# Designing a minibinder for a Thermodesulfobium sensor protein

Target, a transcriptional regulator and histidine kinase sensor from Thermodesulfobium (possibly a single domain): MEITDVIPMSELRKLVEEIYEKFGFTGVVYKPDNFILVRSKEMGNALCPYIKDNSNSLMICSVAQQILGKDAFDSRETVINECDAEMVKFVIPIFVGSEFLGTIGGCGRLADDKDSVETFYISKLTGIDESEIKELAKTIKKISKDEMNEVISFIRNRIKPYIEQFTKTLKEIK

Starting binder, a 68-residue minibinder: MSISRYERYNLERIERLRDRFLARVFRALQDFFDDDDADPDEIRRFFRRALKMLERMEKLFRRFRRDQ

A model of the two together, with the target as the first chain:
């Protein structure tokens, strides 16, 4: 069973674009193996594309997803934490019964109480000059706890009908 | 995906990420020794953050081993 058996790919694409357009996050759907199934076309800031496009620095994103994905899988709850660049990352686990189908989440914004990302660390991992990293980092927008609650509720409300309908269908054929 | 299949695939992936990360930390250490103008405070901040990442990964490995 895959997430696309429960939620159409077209709806997942719409959802990740709305996460970006309405809330300014990079929107992402991850498979259970933490590979990306679909992502918003635009990212939440101008720095993240340089991190993701570089195999030496992509680990900043990949390790964060492995950690938060495991936390969400174990708890069966939404997890809010940080990527290794200290930007906010959240993941919502998707279950049908005991079957884990992956996560939906967002990243690329800065918590209200953070001053900046670690520009020297990012510079060393990407090979990009730190002055350029500092300029790109200026595009990272802050996010409040209230807005975090809003985006999480928005996603949950969008996916809930699909999960409920598919769960009912499974129970009826058993 | 079953619980045991999820754990197997993700354990292998995080192991590869750890090895790649350690290689980058080692390369950064070599660069710092070769750079006479390196700022000691930036060096400390880099390795403090790198240690934080390694600690997060080790905690994750312990969780995978405990679940087996």
């Amino acid at each position: 069973m895959e997430i696309t058996d429960v939620i159409p790919m077209s709806e997942l694409r719409k959802l990740v674009e709305e996460i970006y357009e309405k809330f300014g996050f990079t929107g992402v759907v991850y498979k259970p193996d933490n590979f990306i199934l679909v992502r918003s076309k635009e990212m939440g800031n101008a720095l993240c594309p340089y991190i993701k496009d570089n195999s030496n620095s992509l680990m900043i994103c990949s390790v964060a997803q492995q950690i938060l994905g495991k936390d969400a899988f174990d708890s069966r709850e939404t997890v809010i934490n940080e990527c290794d660049a200290e930007m906010v990352k959240f993941v919502i686990p998707i279950f049908v019964g005991s079957e884990f189908l992956g996560t939906i989440g967002g990243c690329g914004r800065l918590a209200d109480d953070k001053d900046s990302v670690e520009t020297f660390y990012i510079s060393k991992l990407t090979g990009i000059d730190e002055s350029e990293i500092k300029e790109l980092a200026k595009t990272i927008k802050k996010i409040s706890k209230d807005e975090m609650n809003e985006v999480i509720s928005f996603i949950r409300n969008r996916i809930k009908p699909y999960i409920e309908q598919f769960t009912k269908t499974l129970k009826e054929i058993k | 995906m079953s619980i045991s299949r999820y754990e197997r695939y993700n354990l292998e992936r995080i192991e590869r990420l750890r090895d790649r990360f350690l290689a980058r930390v080692f390369r950064a250490l070599q660069d710092f020794f070769d750079d006479d103008d390196a700022d000691p405070d930036e060096i400390r901040r880099f390795f403090r953050r790198a240690l934080k990442m390694l600690e997060r990964m080790e905690k994750l490995f312990r969780r995978f081993r405990r679940d087996q």

The binder's two helices lie across a target surface with hydrophobic residues (Met59, Val63, Ile67), aromatics (Phe73, Phe120, Tyr121) and charges (Lys70, Asp84, Glu86). All structures and binding changes here are computed, and none has been checked by experiment. Each mutant is made from the running best and compared with it.

## Mutant 1

Problem: Suppose we introduce D67Q. What happens to binding?

Solution: Predicted binding stays put. In helix 2, binder Asp67 forms a salt bridge with target Lys70 but sits near the like-charged target Asp74. Neutral glutamine hydrogen-bonds to the lysine instead, so lost attraction and relieved repulsion may cancel. The starting design remains the running best.

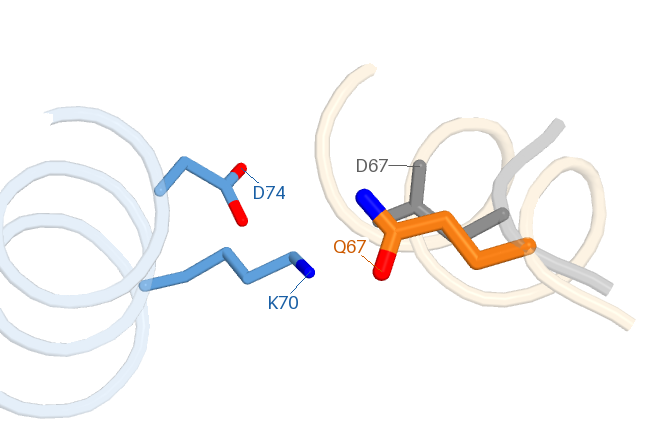
D67Q beside target Lys70 and Asp74, with the old side chain gray, the new one orange and target residues blue. In every panel, a dashed line is a polar contact in that particular model; the text goes by what most predictions agree on, which may be fewer bonds.

## Mutant 2

Problem: Could F64Y give the binder a tighter hold on the target?

Solution: Yes, a tighter hold is predicted. Both rings, late in helix 2, rest against target Lys70, whose long side chain suits an aromatic partner. The added hydroxyl shows no hydrogen bond to the target, and binder Tyr6 loses target Phe73 and Phe100, so the contacts do not explain the gain. F64Y joins the running best.

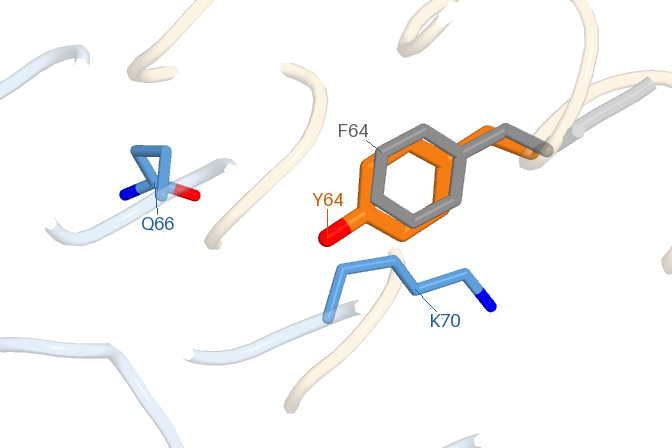
F64Y with target Gln66 and Lys70.

## Mutant 3

Problem: Good or bad for binding: F21I?

Solution: Bad, by prediction. Isoleucine still meets target Met59 from helix 1, but binder Met53 loses that residue while binder Arg24 gains it. A flat ring may fill this hydrophobic spot better than a smaller, branched side chain. Phe21 stays.

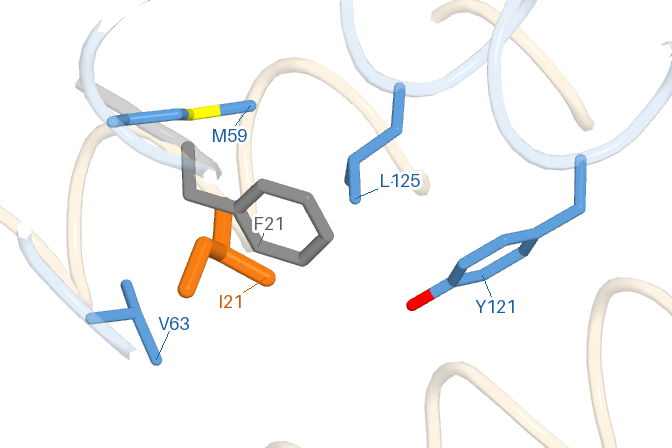
F21I among target Met59, Val63, Tyr121 and Leu125.

## Mutant 4

Problem: Is Y64Q a favourable change for binding the target?

Solution: No, it is predicted to be very unfavourable. Tyrosine leans on target Lys70, whereas glutamine finds no lasting partner. Binder Asn10 also loses its hydrogen bonds to target Asn34 and the Pro32 backbone. Polarity without the ring seems insufficient, and Tyr64 stays.

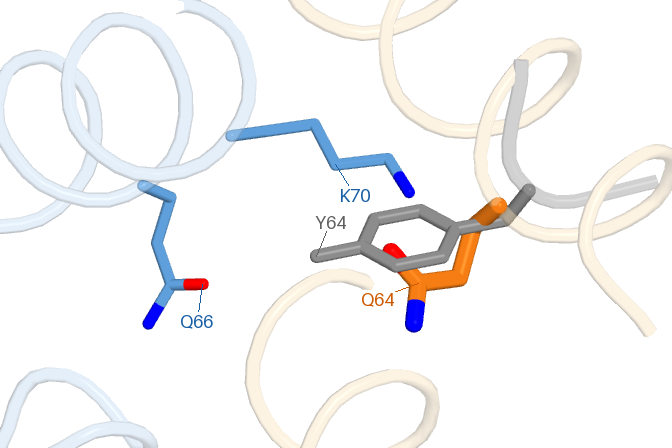
Y64Q with target Gln66 and Lys70.

## Mutant 5

Problem: Do E42Q, R49K and M53L together cost us anything in binding?

Solution: No cost; predicted binding holds. Along helix 2, binder Gln42 still touches target Phe120 and no longer puts a negative charge near target Glu130. Binder Lys49 keeps the salt bridge to target Glu86 but gives up arginine's bonds to target Asp84. Binder Leu53 retains target Val63 and Asp84 but loses Met59. Gains and losses may offset, and none of these substitutions is kept.

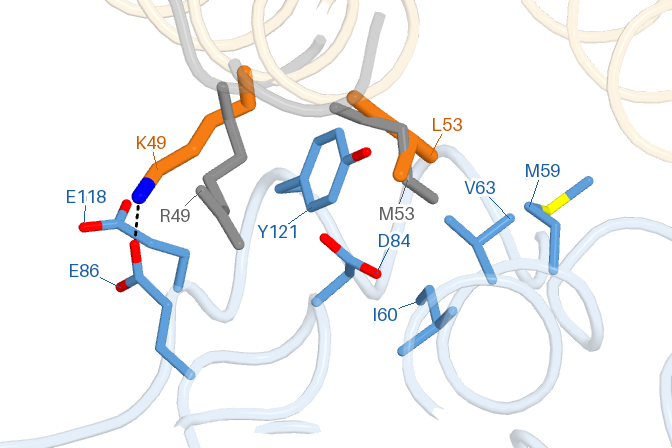
R49K and M53L with target Met59, Val63, Asp84, Glu86 and Tyr121.

## Mutant 6

Problem: Suppose we introduce E42R, L60M and Y64F. What happens to binding?

Solution: Predicted binding decreases. Binder Arg42 turns repulsion from target Glu130 into a salt bridge. Binder Met60 keeps target Ile67 and Lys70 but loses Gln66, while binder Phe64 still meets the lysine. Undoing mutant 2 plausibly contributes, though these three effects cannot be separated. The running best is unchanged.

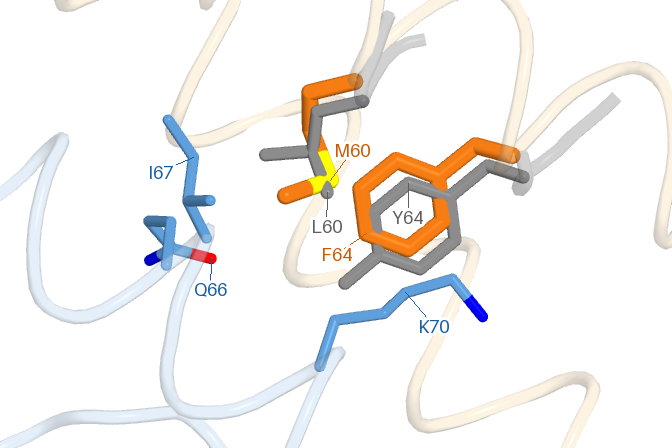
L60M and Y64F with target Gln66, Ile67 and Lys70.

## Mutant 7

Problem: Could R45T, R56W and M57F give the binder a tighter hold?

Solution: No, a much looser hold is predicted. In the running best, binder Arg45 grazes target Phe120, binder Arg56 lies on target Ile67 and hydrogen-bonds to the target Glu82 backbone, and binder Met57 meets target Val63. Bulky rings might crowd this stretch of helix 2, but the mutant cannot be placed reliably, so that is conjecture. It is dropped.

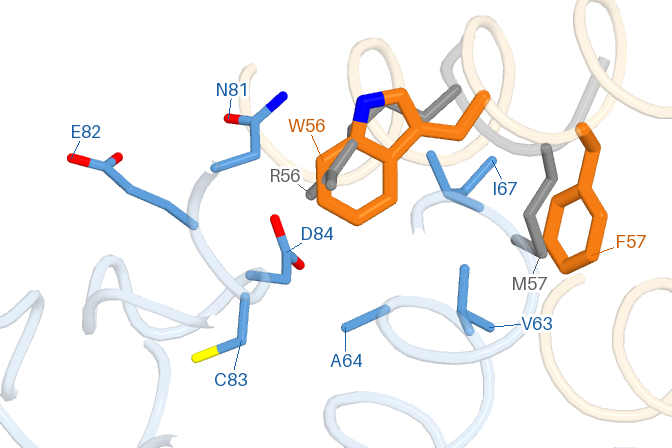
R56W and M57F with target Val63, Ile67, Glu82 and Asp84.

## Mutant 8

Problem: Good or bad for binding: E42Q, F46L and R49G?

Solution: Very bad, by prediction. No trustworthy binding position emerges. The substitutions remove binder Phe46's ring from target Phe120, Tyr121 and Lys124, and binder Arg49's salt bridges to target Asp84 and Glu86. Glycine also tends to destabilize helices. Since mutant 5 tolerates E42Q, the other two are likelier causes. None is kept.

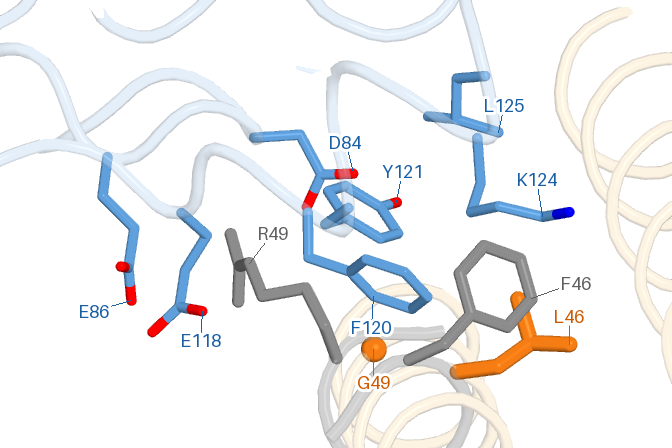
R49G and F46L, overlaid on the earlier design's pose, with target Asp84, Glu86, Phe120 and Tyr121.

## Mutant 9

Problem: Is the combination of A50S, R56M and Y64W favourable for binding?

Solution: No, it is predicted to be strongly unfavourable. Binder Ala50 only brushes target Tyr121 beforehand. Methionine cannot supply binder Arg56's hydrogen bond to the target Glu82 backbone, and tryptophan may fit target Lys70 less well than tyrosine. The mutant's placement is too uncertain to confirm either idea, and it is set aside.

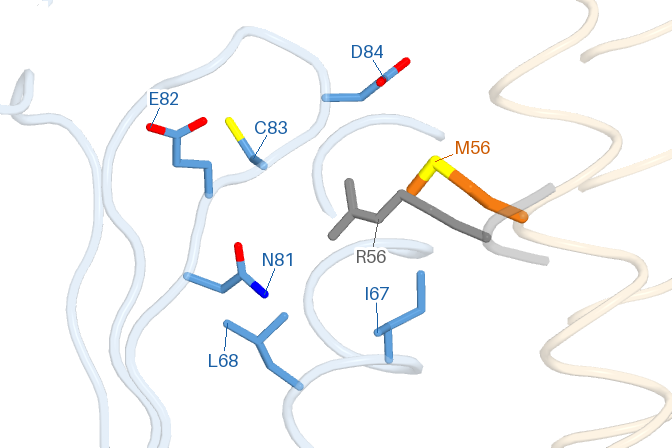
R56M with target Ile67, Glu82 and Asp84.

## Mutant 10

Problem: Does R13N cost us anything in binding?

Solution: No cost; binding is expected to hold. The shorter asparagine in helix 1 keeps contact with target Phe35 but loses arginine's hydrogen bond to the target Asn34 backbone, suggesting that this bond is dispensable. With no clear gain, Arg13 stays.

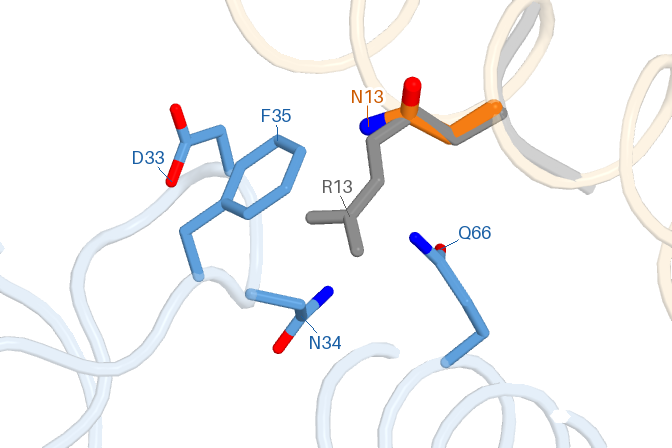
R13N with target Asp33, Asn34 and Phe35.

## Mutant 11

Problem: Suppose we introduce R13K, E42F and R49E. What happens to binding?

Solution: Predicted binding decreases sharply. The model offers no dependable arrangement, so the new contacts are unknown. R49E is a plausible cause, putting a negative charge where arginine pairs with target Asp84 and Glu86. The substitutions near target Phe35 (R13K) and Phe120 (E42F) may also contribute. The running best stands.

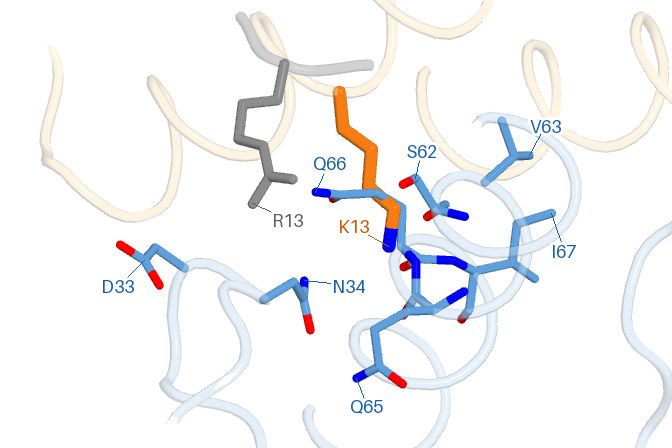
R13K, overlaid on the earlier design's pose, with target Asp33, Asn34 and Gln66.

## Mutant 12

Problem: Could Y6W, E42R and L60V give the binder a tighter hold?

Solution: Yes, the modelled hold is tighter. Early in helix 1, binder Trp6 keeps tyrosine's contacts with target Pro32 and Asp33, and its larger ring also reaches target Phe73 and Phe100. Binder Arg42 pairs with target Glu130, albeit near the positive target Lys134. The smaller binder Val60 keeps target Ile67 and Lys70 but loses Gln66. Better aromatic packing and charge matching may both help, but no substitution is isolated. All three join the running best.

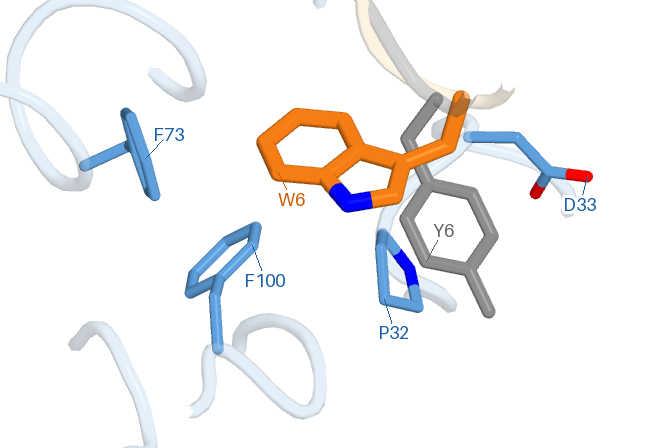
Y6W with target Pro32, Asp33, Phe73 and Phe100.

## Mutant 13

Problem: Good or bad for binding: A28I?

Solution: Neither, by prediction. From helix 1, isoleucine rests against target Lys124, which alanine hardly reaches. However, binder Phe21 loses target Leu125 and binder Arg13 loses target Gln66, perhaps cancelling any benefit. Ala28 stays.

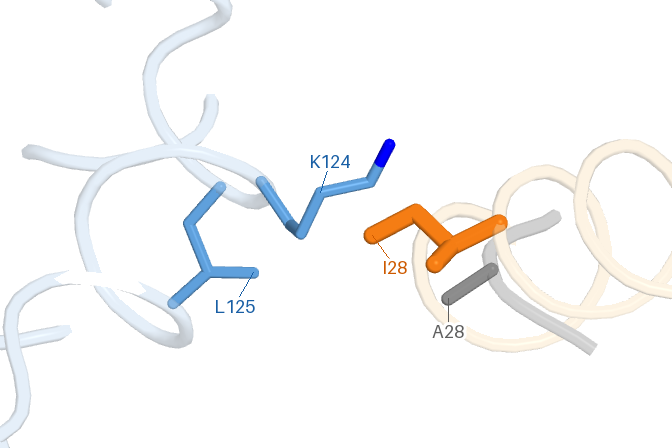
A28I with target Lys124 and Leu125.

## Mutant 14

Problem: Is Y64F alone now a favourable change for binding?

Solution: No, it is predicted to be highly unfavourable. The binder shifts, and phenylalanine fails to keep tyrosine's contact with target Lys70. Binder Trp6 loses target Phe73 and Phe100, and binder Asn10 its hydrogen bond to the target Pro32 backbone. As in mutant 2, the hydroxyl seems to matter, though no direct bond explains why. Tyr64 stays.

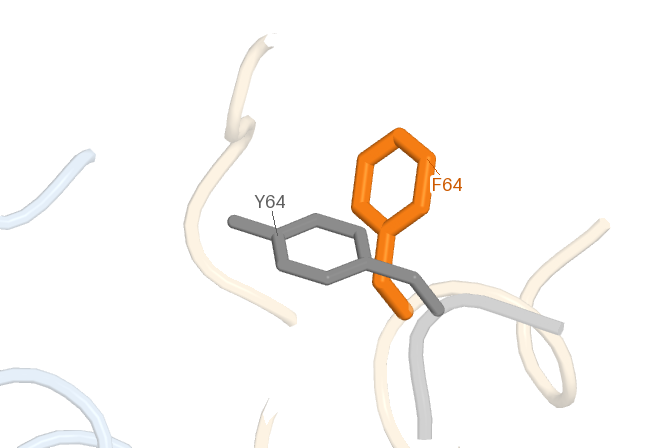
Y64F, with the old binder overlaid on the mutant's pose and no target residues drawn.

## Mutant 15

Problem: Do R56H, R63N and D67L cost us anything in binding?

Solution: Yes, predicted binding is weaker. Binder His56 trades arginine's hydrogen bond to the target Glu82 backbone for one to target Asp84. Binder Asn63 lacks the salt bridges to target Asp71 and Asp74, and binder Leu67 the one to target Lys70. Binder Trp6 also loses target Pro32, Phe73 and Phe100. Poorer charge pairing may be responsible, and the mutant is dropped.

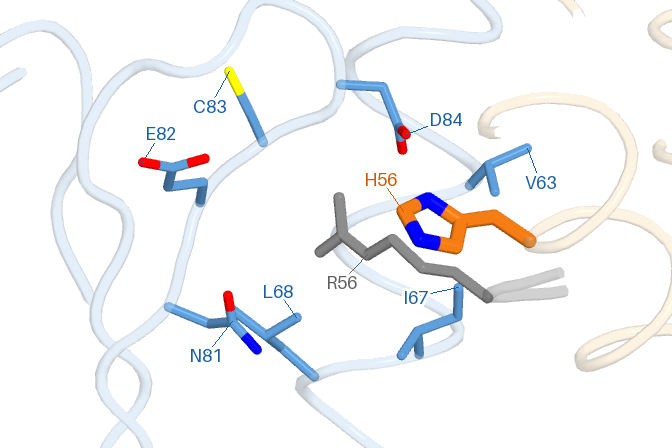
R56H with target Ile67, Glu82 and Asp84.

## The overall best

Mutant 12, carrying Y6W, E42R, L60V and F64Y, is predicted to bind far better than the start, with a confidently modelled interface.

Final binder: MSISRWERYNLERIERLRDRFLARVFRALQDFFDDDDADPDRIRRFFRRALKMLERMEKVFRRYRRDQ

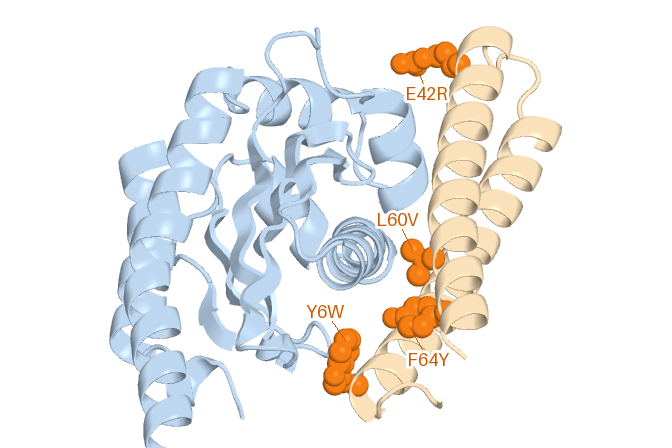
The final complex, with the target pale blue, the binder pale orange and side chains that differ from the start as orange spheres.

## What this target wants

The predictions most clearly favour tyrosine at binder position 64, against target Lys70, and prefer phenylalanine to isoleucine at 21, against target Met59. In the best model, binder Leu17, Met53, Met57 and Val60 cover the target's hydrophobic Met59, Val63 and Ile67, while binder Asn10 hydrogen-bonds to target Pro32, Asn34 and Gln66.

Evidence from combined substitutions is less direct. It favours a large aromatic at binder position 6 for target Phe73 and Phe100, and a ring at 46 for target Tyr121. It also favours positive side chains at binder positions 42, 49 and 63, facing target Glu130, Glu86 and Asp71/Asp74 respectively, and arginine at 56 for the target Glu82 backbone. Binder positions 13, 28 and 67 tolerate the single substitutions tried.

The predictions argue against replacing binder Tyr64, even with phenylalanine. More tentatively, they discourage glycine or an acid at binder position 49, and bulky rings at both 56 and 57.